# Designing a minibinder for a Prismane/CO dehydrogenase family protein

The target is a Prismane/CO dehydrogenase family protein from the Terrabacteria group.

Target sequence: MSHTLHRRGTPDSLQNDYVIFAMSAKGINEAGSHAKLQRFLEIIRQFNPVNLGDMKTGNSFITSPETIIGNTKDTSIVHGVFDNREALIKALKAVKDADLGVSVIISGLLDDVHECCRQAGVDRHTCETSLGIWGKTERLPDEDILRFTTMCGHGMVAFSLVKKMIEDIKAGRRTVREAAEELAKPCQCGVFNPSRAAAMLEEILCLWGVRIA

Starting binder: MRRRIRSEYVQIYLFPRRRRRRGPLLRREPDPDGGYFRASLRLSDMDDFEEFEELAEEARRFLESL

This is the structural model for those sequences.
Amino acid sequence: MSHTLHRRGTPDSLQNDYVIFAMSAKGINEAGSHAKLQRFLEIIRQFNPVNLGDMKTGNSFITSPETIIGNTKDTSIVHGVFDNREALIKALKAVKDADLGVSVIISGLLDDVHECCRQAGVDRHTCETSLGIWGKTERLPDEDILRFTTMCGHGMVAFSLVKKMIEDIKAGRRTVREAAEELAKPCQCGVFNPSRAAAMLEEILCLWGVRIA
Amino acid sequence: MRRRIRSEYVQIYLFPRRRRRRGPLLRREPDPDGGYFRASLRLSDMDDFEEFEELAEEARRFLESL
Repeated sequence: MSHTLHRRGTPDSLQNDYVIFAMSAKGINEAGSHAKLQRFLEIIRQFNPVNLGDMKTGNSFITSPETIIGNTKDTSIVHGVFDNREALIKALKAVKDADLGVSVIISGLLDDVHECCRQAGVDRHTCETSLGIWGKTERLPDEDILRFTTMCGHGMVAFSLVKKMIEDIKAGRRTVREAAEELAKPCQCGVFNPSRAAAMLEEILCLWGVRIA
Repeated sequence: MRRRIRSEYVQIYLFPRRRRRRGPLLRREPDPDGGYFRASLRLSDMDDFEEFEELAEEARRFLESL
């Protein structure tokens, strides 16, 4: 369960990239937990996440939030993505107050998540950090591509899709927003951050213009 | 001069609360198609981040020796 952990990028790029997700504990509270997981999604949805999803159903770019919530299972892992700390803090406070009894995990930069927990009045008990990618890393694309594709912990955003979206924007076939949304679609569980993707696409296009000139 | 840990993006576990401390866990997750793997370090009862940074750096040195 590291599907939100191995995001790559600069601290500036990552500081507005938050995932919050919930799941039951197998063998402890799994039976009947779907109702609590549905309630989790209803709560976080009120705070305007930029993506929302469940691997078993899909994300909010390929189906409706109503379908995602309605299809939630006891074995579901349910996600929301936020592009700002204030929204995450509000969502976290609301989840704390609901006292659902399911496991809740948040992902982000350590210092930012620590501050979010402090402001929401929530104690953390376990921290997991990425140590990076090891082995035959020459097979990986450049960091400019990885910072998009690592927003899907299941590798469902293809390297070639990122390249195509950049070319489509350059050719005027898509806006930055449209491209970022296309990149979010294949990340089934809904942990891809299209707001961060849009910002990174704008940055890449700006740098290419500056360097060519 | 780098003093920051590269893997500063984290997963933080909140509910339900565990009471018992557990030792650090180094995990390796191979990519079935790529010949590479992702590594992570998990620490419970994280009230003191000084040990976290030392443990993460030690784990990176171990991975480099492979």

All structures and binding outcomes here are computed predictions, with no measurements behind them.

## The first strand and its surroundings

What do the binder mutations R4->Q, F15->L and F37->K do together?

Predicted affinity decreases. On the first strand, F15 lies against target K96, V104 and V122, whereas leucine packs only against V122. On the third, K37 keeps its backbone bond to target W134 but loses the packing, which loop residue Q4 picks up. Losing aromatic surface is a plausible cause.

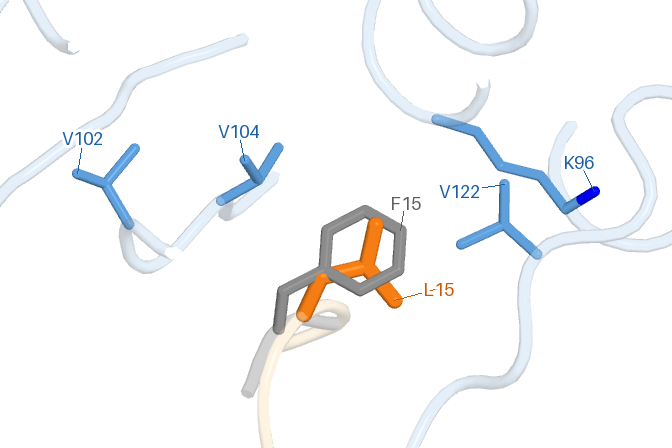
F15->L, with the old side chain gray, the new one orange, and target K96, V104 and V122 blue. Throughout, dashed lines are the polar contacts of just the one model drawn; the description keeps to bonds found in a majority of the models.

How does the starting design respond to Q11->E, F15->G and Y36->W?

The mutations are predicted to be tolerated, without displacing the running best. E11 keeps hydrogen bonds to target T4 but brings a like charge near target E128. W36 covers target I133 and L140 as tyrosine did. G15 gives up the ring's packing, so the contacts do not explain the unchanged outcome.

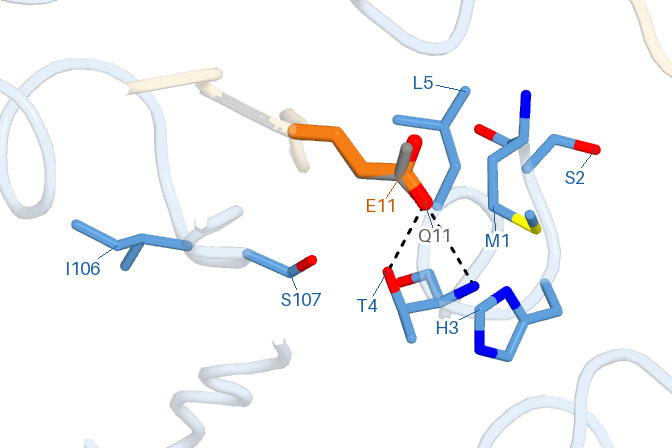
Q11->E beside target M1, T4 and L5.

What follows from V10->A, I12->S and D45->N?

Predicted affinity increases, and this becomes the running best. Both smaller strand residues keep their backbone bonds, to target G108 and I106, while withdrawing from target C127. N45 makes no lasting contact. Less bulk may let the strands settle together, though no mutation is tested alone.

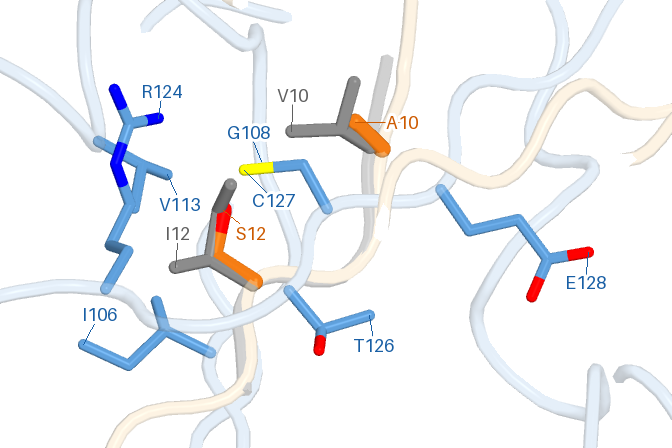
I12->S and V10->A among target I106, G108, R124 and C127.

With those carried forward, what is the effect of S40->D, M46->N and L63->N?

They are predicted to be severely damaging. Binder S40 hydrogen-bonds to target E128; aspartate loses that bond and may be repelled. N46 abandons methionine's packing along target R124 to C127, and N63 in the helix loses target L131. Any of these losses could contribute.

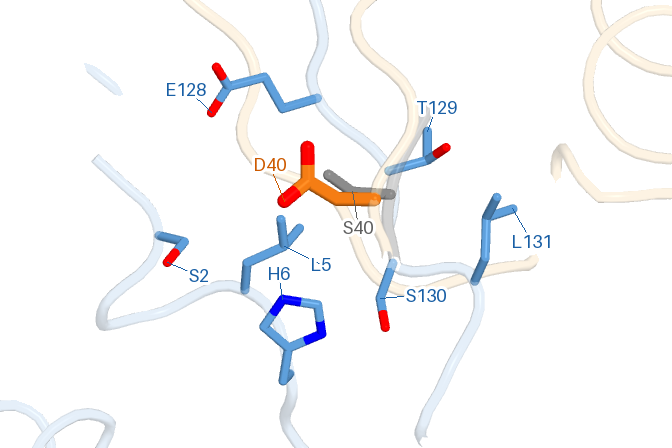
S40->D near target L5 and E128.

How do E8->L, L14->Y and L63->F fare?

Predicted affinity decreases sharply. Binder L8 loses the backbone bond to target L110, while F63 keeps leucine's partners. Y14 leaves target L92 and reaches C117 and D123. Its larger, hydroxyl-bearing ring may fit this mostly nonpolar pocket poorly.

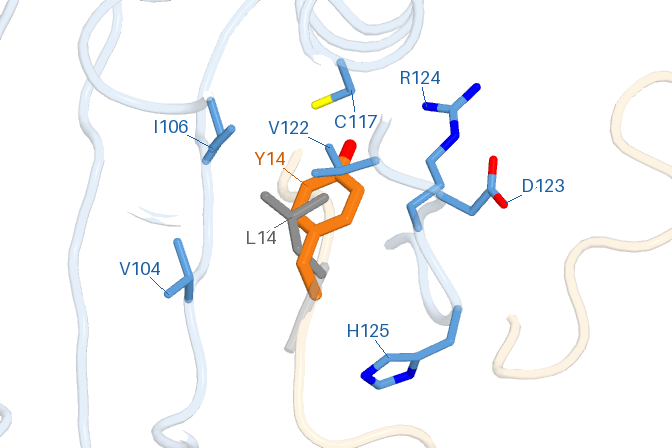
L14->Y among target I106, C117, V122 and D123.

What happens with Y9->P, A10->V and D33->F?

The combination is predicted to impair binding. Binder Y9 hydrogen-bonds to target R7, D17 and S130. Proline, lacking both a hydroxyl and a backbone NH, only rests against target L14, a likely cost. V10 restores the starting contacts with target C127 and E128, and F33 merely grazes the target.

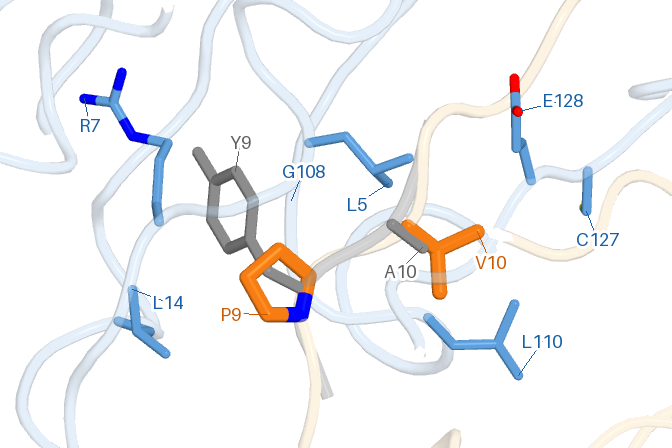
Y9->P and A10->V near target R7, L14, L110 and C127.

Do R6->K, Q11->T and L14->I alter the prediction?

Predicted affinity is essentially unchanged, and the running best stays. T11 trades glutamine's hydrogen bonds to target M1, T4 and L5 for one to S107. I14 retains most of leucine's packing, and K6 gains a backbone bond to target D111. Gains may offset losses.

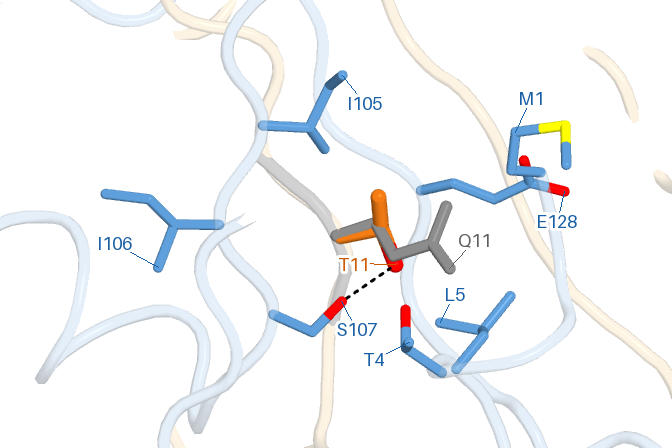
Q11->T beside target M1, T4, L5 and S107.

## The loops and neighbouring strands

What comes of R6->K, Y36->R and E53->M?

A large decrease in predicted affinity results. Binder Y36 covers the hydrophobic target residues I133 and L140; arginine gains backbone bonds but leaves that patch and puts positive charge near target K136. This seems the likeliest cause, since K6 appeared in a tolerated set and position 53 has no stable contact.

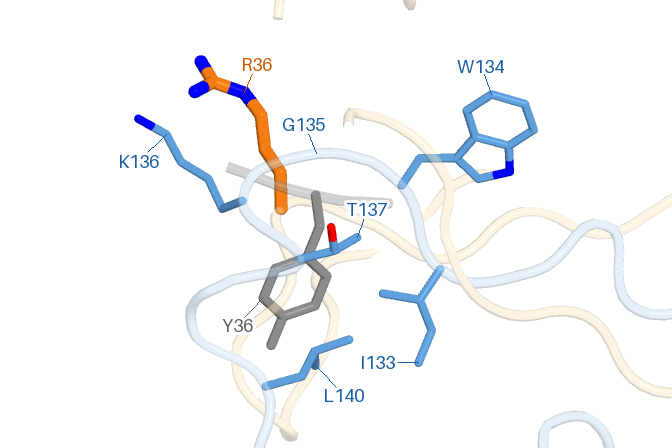
Y36->R near target I133, K136 and L140.

How do the loop mutations S7->M, E8->T and M46->F compare with the running best?

They are predicted to be advantageous and form the new running best. T8 keeps the backbone bond to target L110 and adds a hydrogen bond to T129, which may suit its short hydroxyl side chain. M7 stays against target P11. F46 packs more narrowly than methionine, against target R124 and C127, while binder S44 and N45 gain bonds to target T126 and H125. Either loop could supply the benefit.

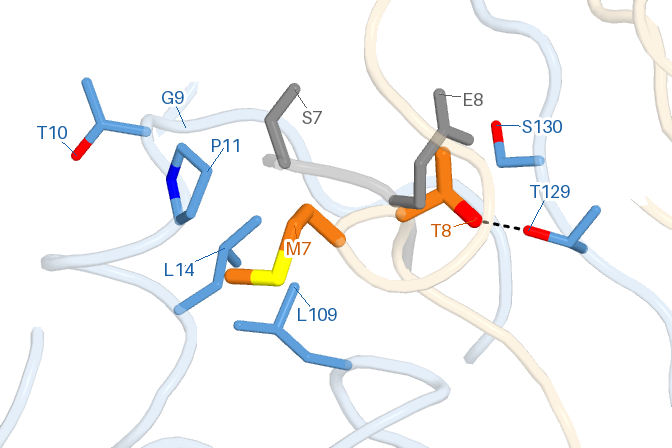
E8->T and S7->M near target P11 and T129.

On that design, what do M7->I, Y13->R and R60->Y do?

Predicted affinity decreases, and the binder shifts position. Y13 had paired its backbone with target H125 and T126; R13 instead forms a salt bridge with target D99. Binder residue 7 moves from target P11 to around V113 and C117, while Y60 retains target W134. The new contacts apparently do not replace the old arrangement.

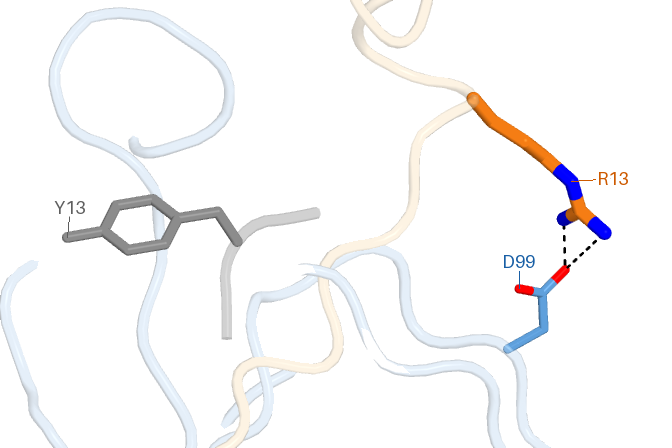
Y13->R near target D99, with the old binder laid onto the new pose.

What is expected from R3->N, L26->I and R38->M?

They are predicted to impair binding greatly. Binder R3 hydrogen-bonds to the backbone of target G9 and leans on P11; the shorter asparagine does neither. I26 remains marginal and M38 still meets target H6, so the loss at position 3 is the most plausible explanation.

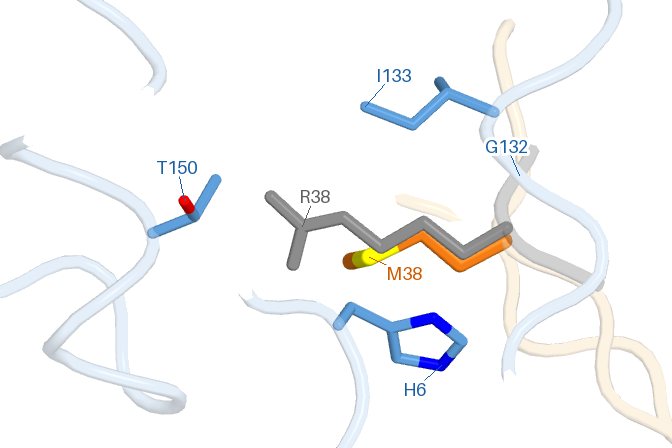
R38->M beside target H6 and I133.

## The paired strands

How does the running best take Y9->L, A10->R and L26->M?

Predicted affinity falls steeply. No reliable complex emerges, so only the old contacts offer clues. Leucine cannot reproduce Y9's side-chain hydrogen bonds, and arginine puts a long, charged chain where A10 fits against target L110 and T129. Binder position 26 had been peripheral.

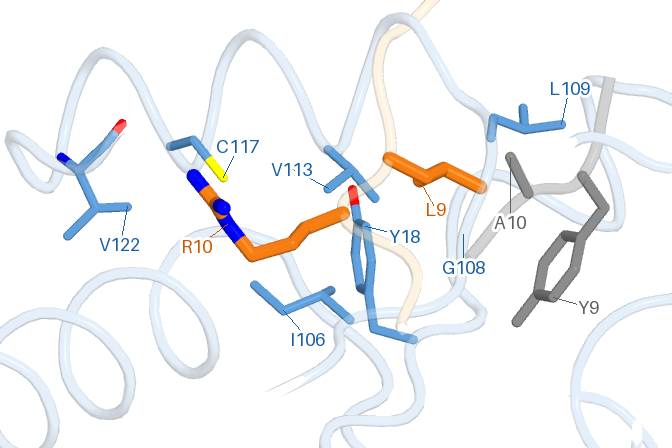
Y9->L and A10->R laid onto the earlier design's pose, near target Y18, I106 and G108.

What about P16->G, F37->Y and N45->K?

This set is predicted to be highly damaging, and the binder cannot be placed with confidence. Glycine may loosen the loop where P16 met target S103 and H125. F37 had lain against target W134, and N45 had bonded to H125, but what their replacements do is unknown.

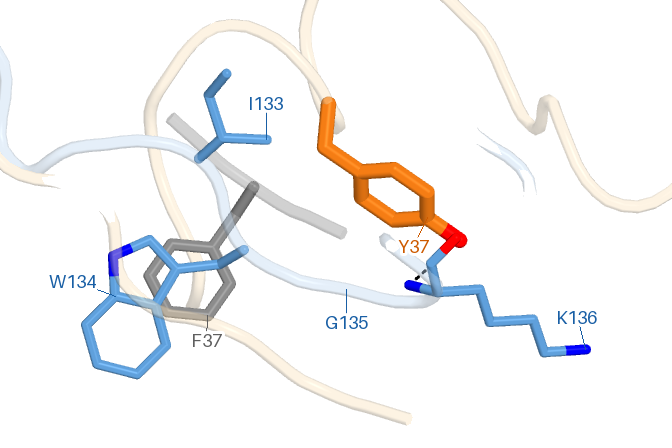
F37->Y beside target W134 and G135.

Where do S12->Y, R17->N and R60->N lead?

Predicted affinity decreases greatly, leaving no trustworthy pose. Binder S12 sits by target I106 and R124, where tyrosine may be too large, consistent with the earlier gain when isoleucine was removed. The shortened residues 17 and 60 could also lose target H125 and W134.

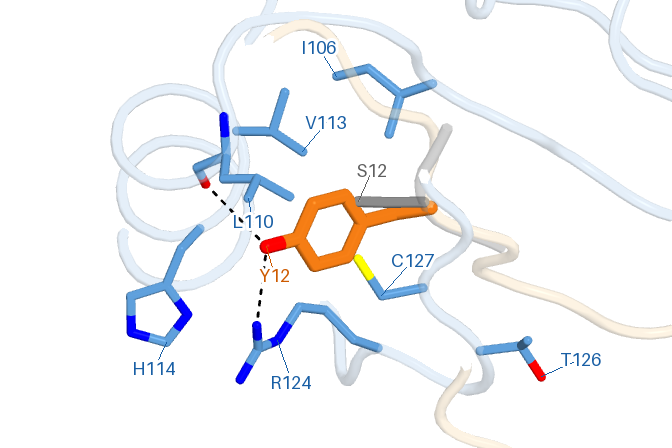
S12->Y among target I106, V113, R124 and C127.

What do the ring exchanges F15->H, F37->W and F49->Y bring?

They are predicted to impair binding. W37 and Y49 keep their predecessors' contacts and add others. The more polar H15, however, leaves target K96, V104 and V122 for S103 and H125. That may contribute, though glycine's earlier tolerance here argues against blaming lost packing alone.

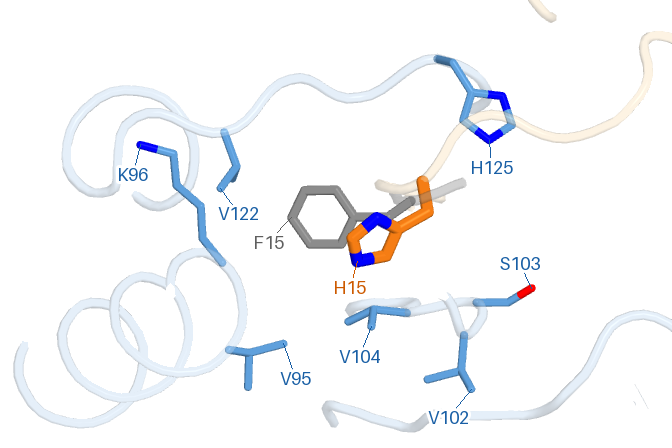
F15->H near target K96, V104, V122 and H125.

How do Y13->R, F15->G and S44->T behave together?

Predicted affinity decreases. This time R13 keeps its backbone pairing, losing only the packing against target T126. T44 touches T126 without serine's hydrogen bond, and G15 releases target V104. Binder R3 and R6 also lose contacts, so the cost may be spread out.

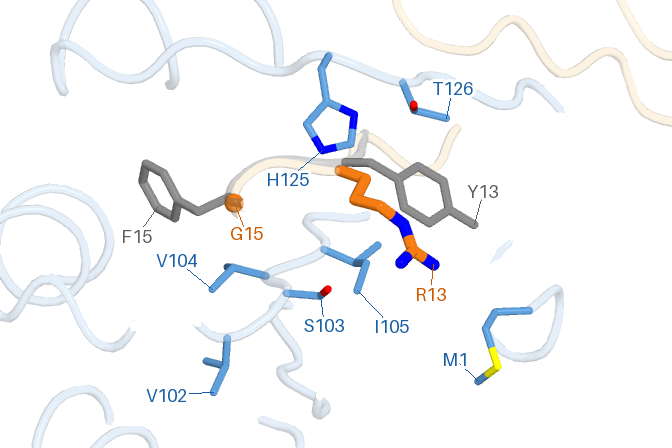
Y13->R and F15->G near target V104, I105, H125 and T126.

## The third strand and the loop after it

What results from R17->S, R38->F and N45->L?

The trial is predicted to be damaging. S17 loses arginine's contact with target H125, but L45 now packs there, and F38 adds target I133 while keeping H6. These contacts do not clearly explain the decline.

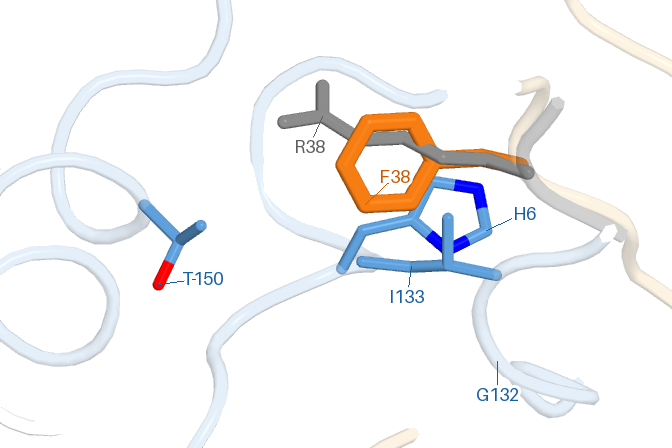
R38->F beside target H6 and I133.

What changes with A39->Y, L43->V and F46->N?

Predicted affinity drops substantially. Y39 and V43 preserve their backbone bonds, and the tyrosine adds packing against target L131 and W134. N46 loses target R124 and C127, and binder R3 and R6 lose contacts too. Both trials containing N46 fare badly, suggesting that this site prefers a hydrophobic side chain.

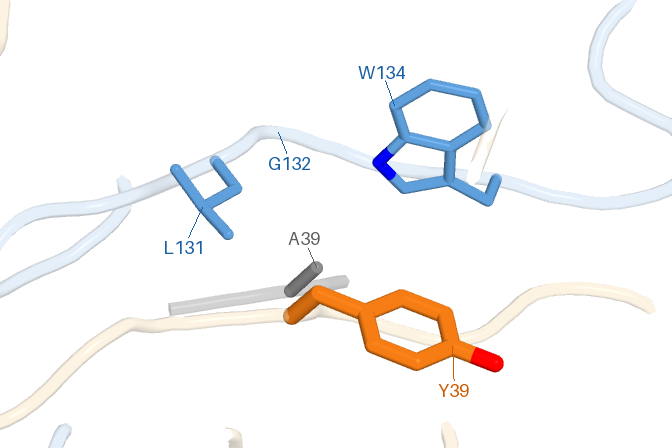
A39->Y near target L131, G132 and W134.

## The whole interface

The best design overall carries S7->M, E8->T, V10->A, I12->S, D45->N and M46->F. Its interface is confidently modelled, and its predicted binding is far better than the starting binder's.

Final sequence: MRRRIRMTYAQSYLFPRRRRRRGPLLRREPDPDGGYFRASLRLSNFDDFEEFEELAEEARRFLESL

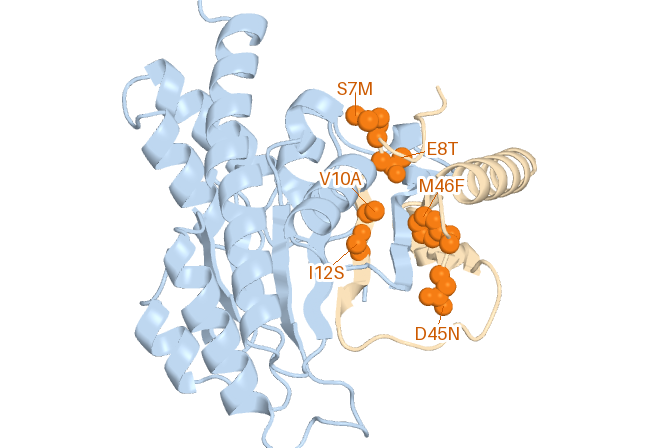
The final complex, with the target pale blue, the binder pale orange and side chains that differ from the start as orange spheres.

The predictions favor a binder whose first and third strands pair with the target's backbone along V104 to G108 and H125 to K136. Because mutations came in groups, side-chain preferences remain inferences. On the binder, they point to small residues at 10 and 12, threonine at 8, arginine at 3, tyrosine at 9 and 13, an aliphatic residue at 14, an aromatic at 36 and a hydrophobic residue at 46. Position 11 appears more permissive, and phenylalanine at 15 looks useful but not essential.

The predictions discourage bulk at binder positions 10 and 12, proline at 9, asparagine at 46, and like charges at 36 and 40, near target K136 and E128.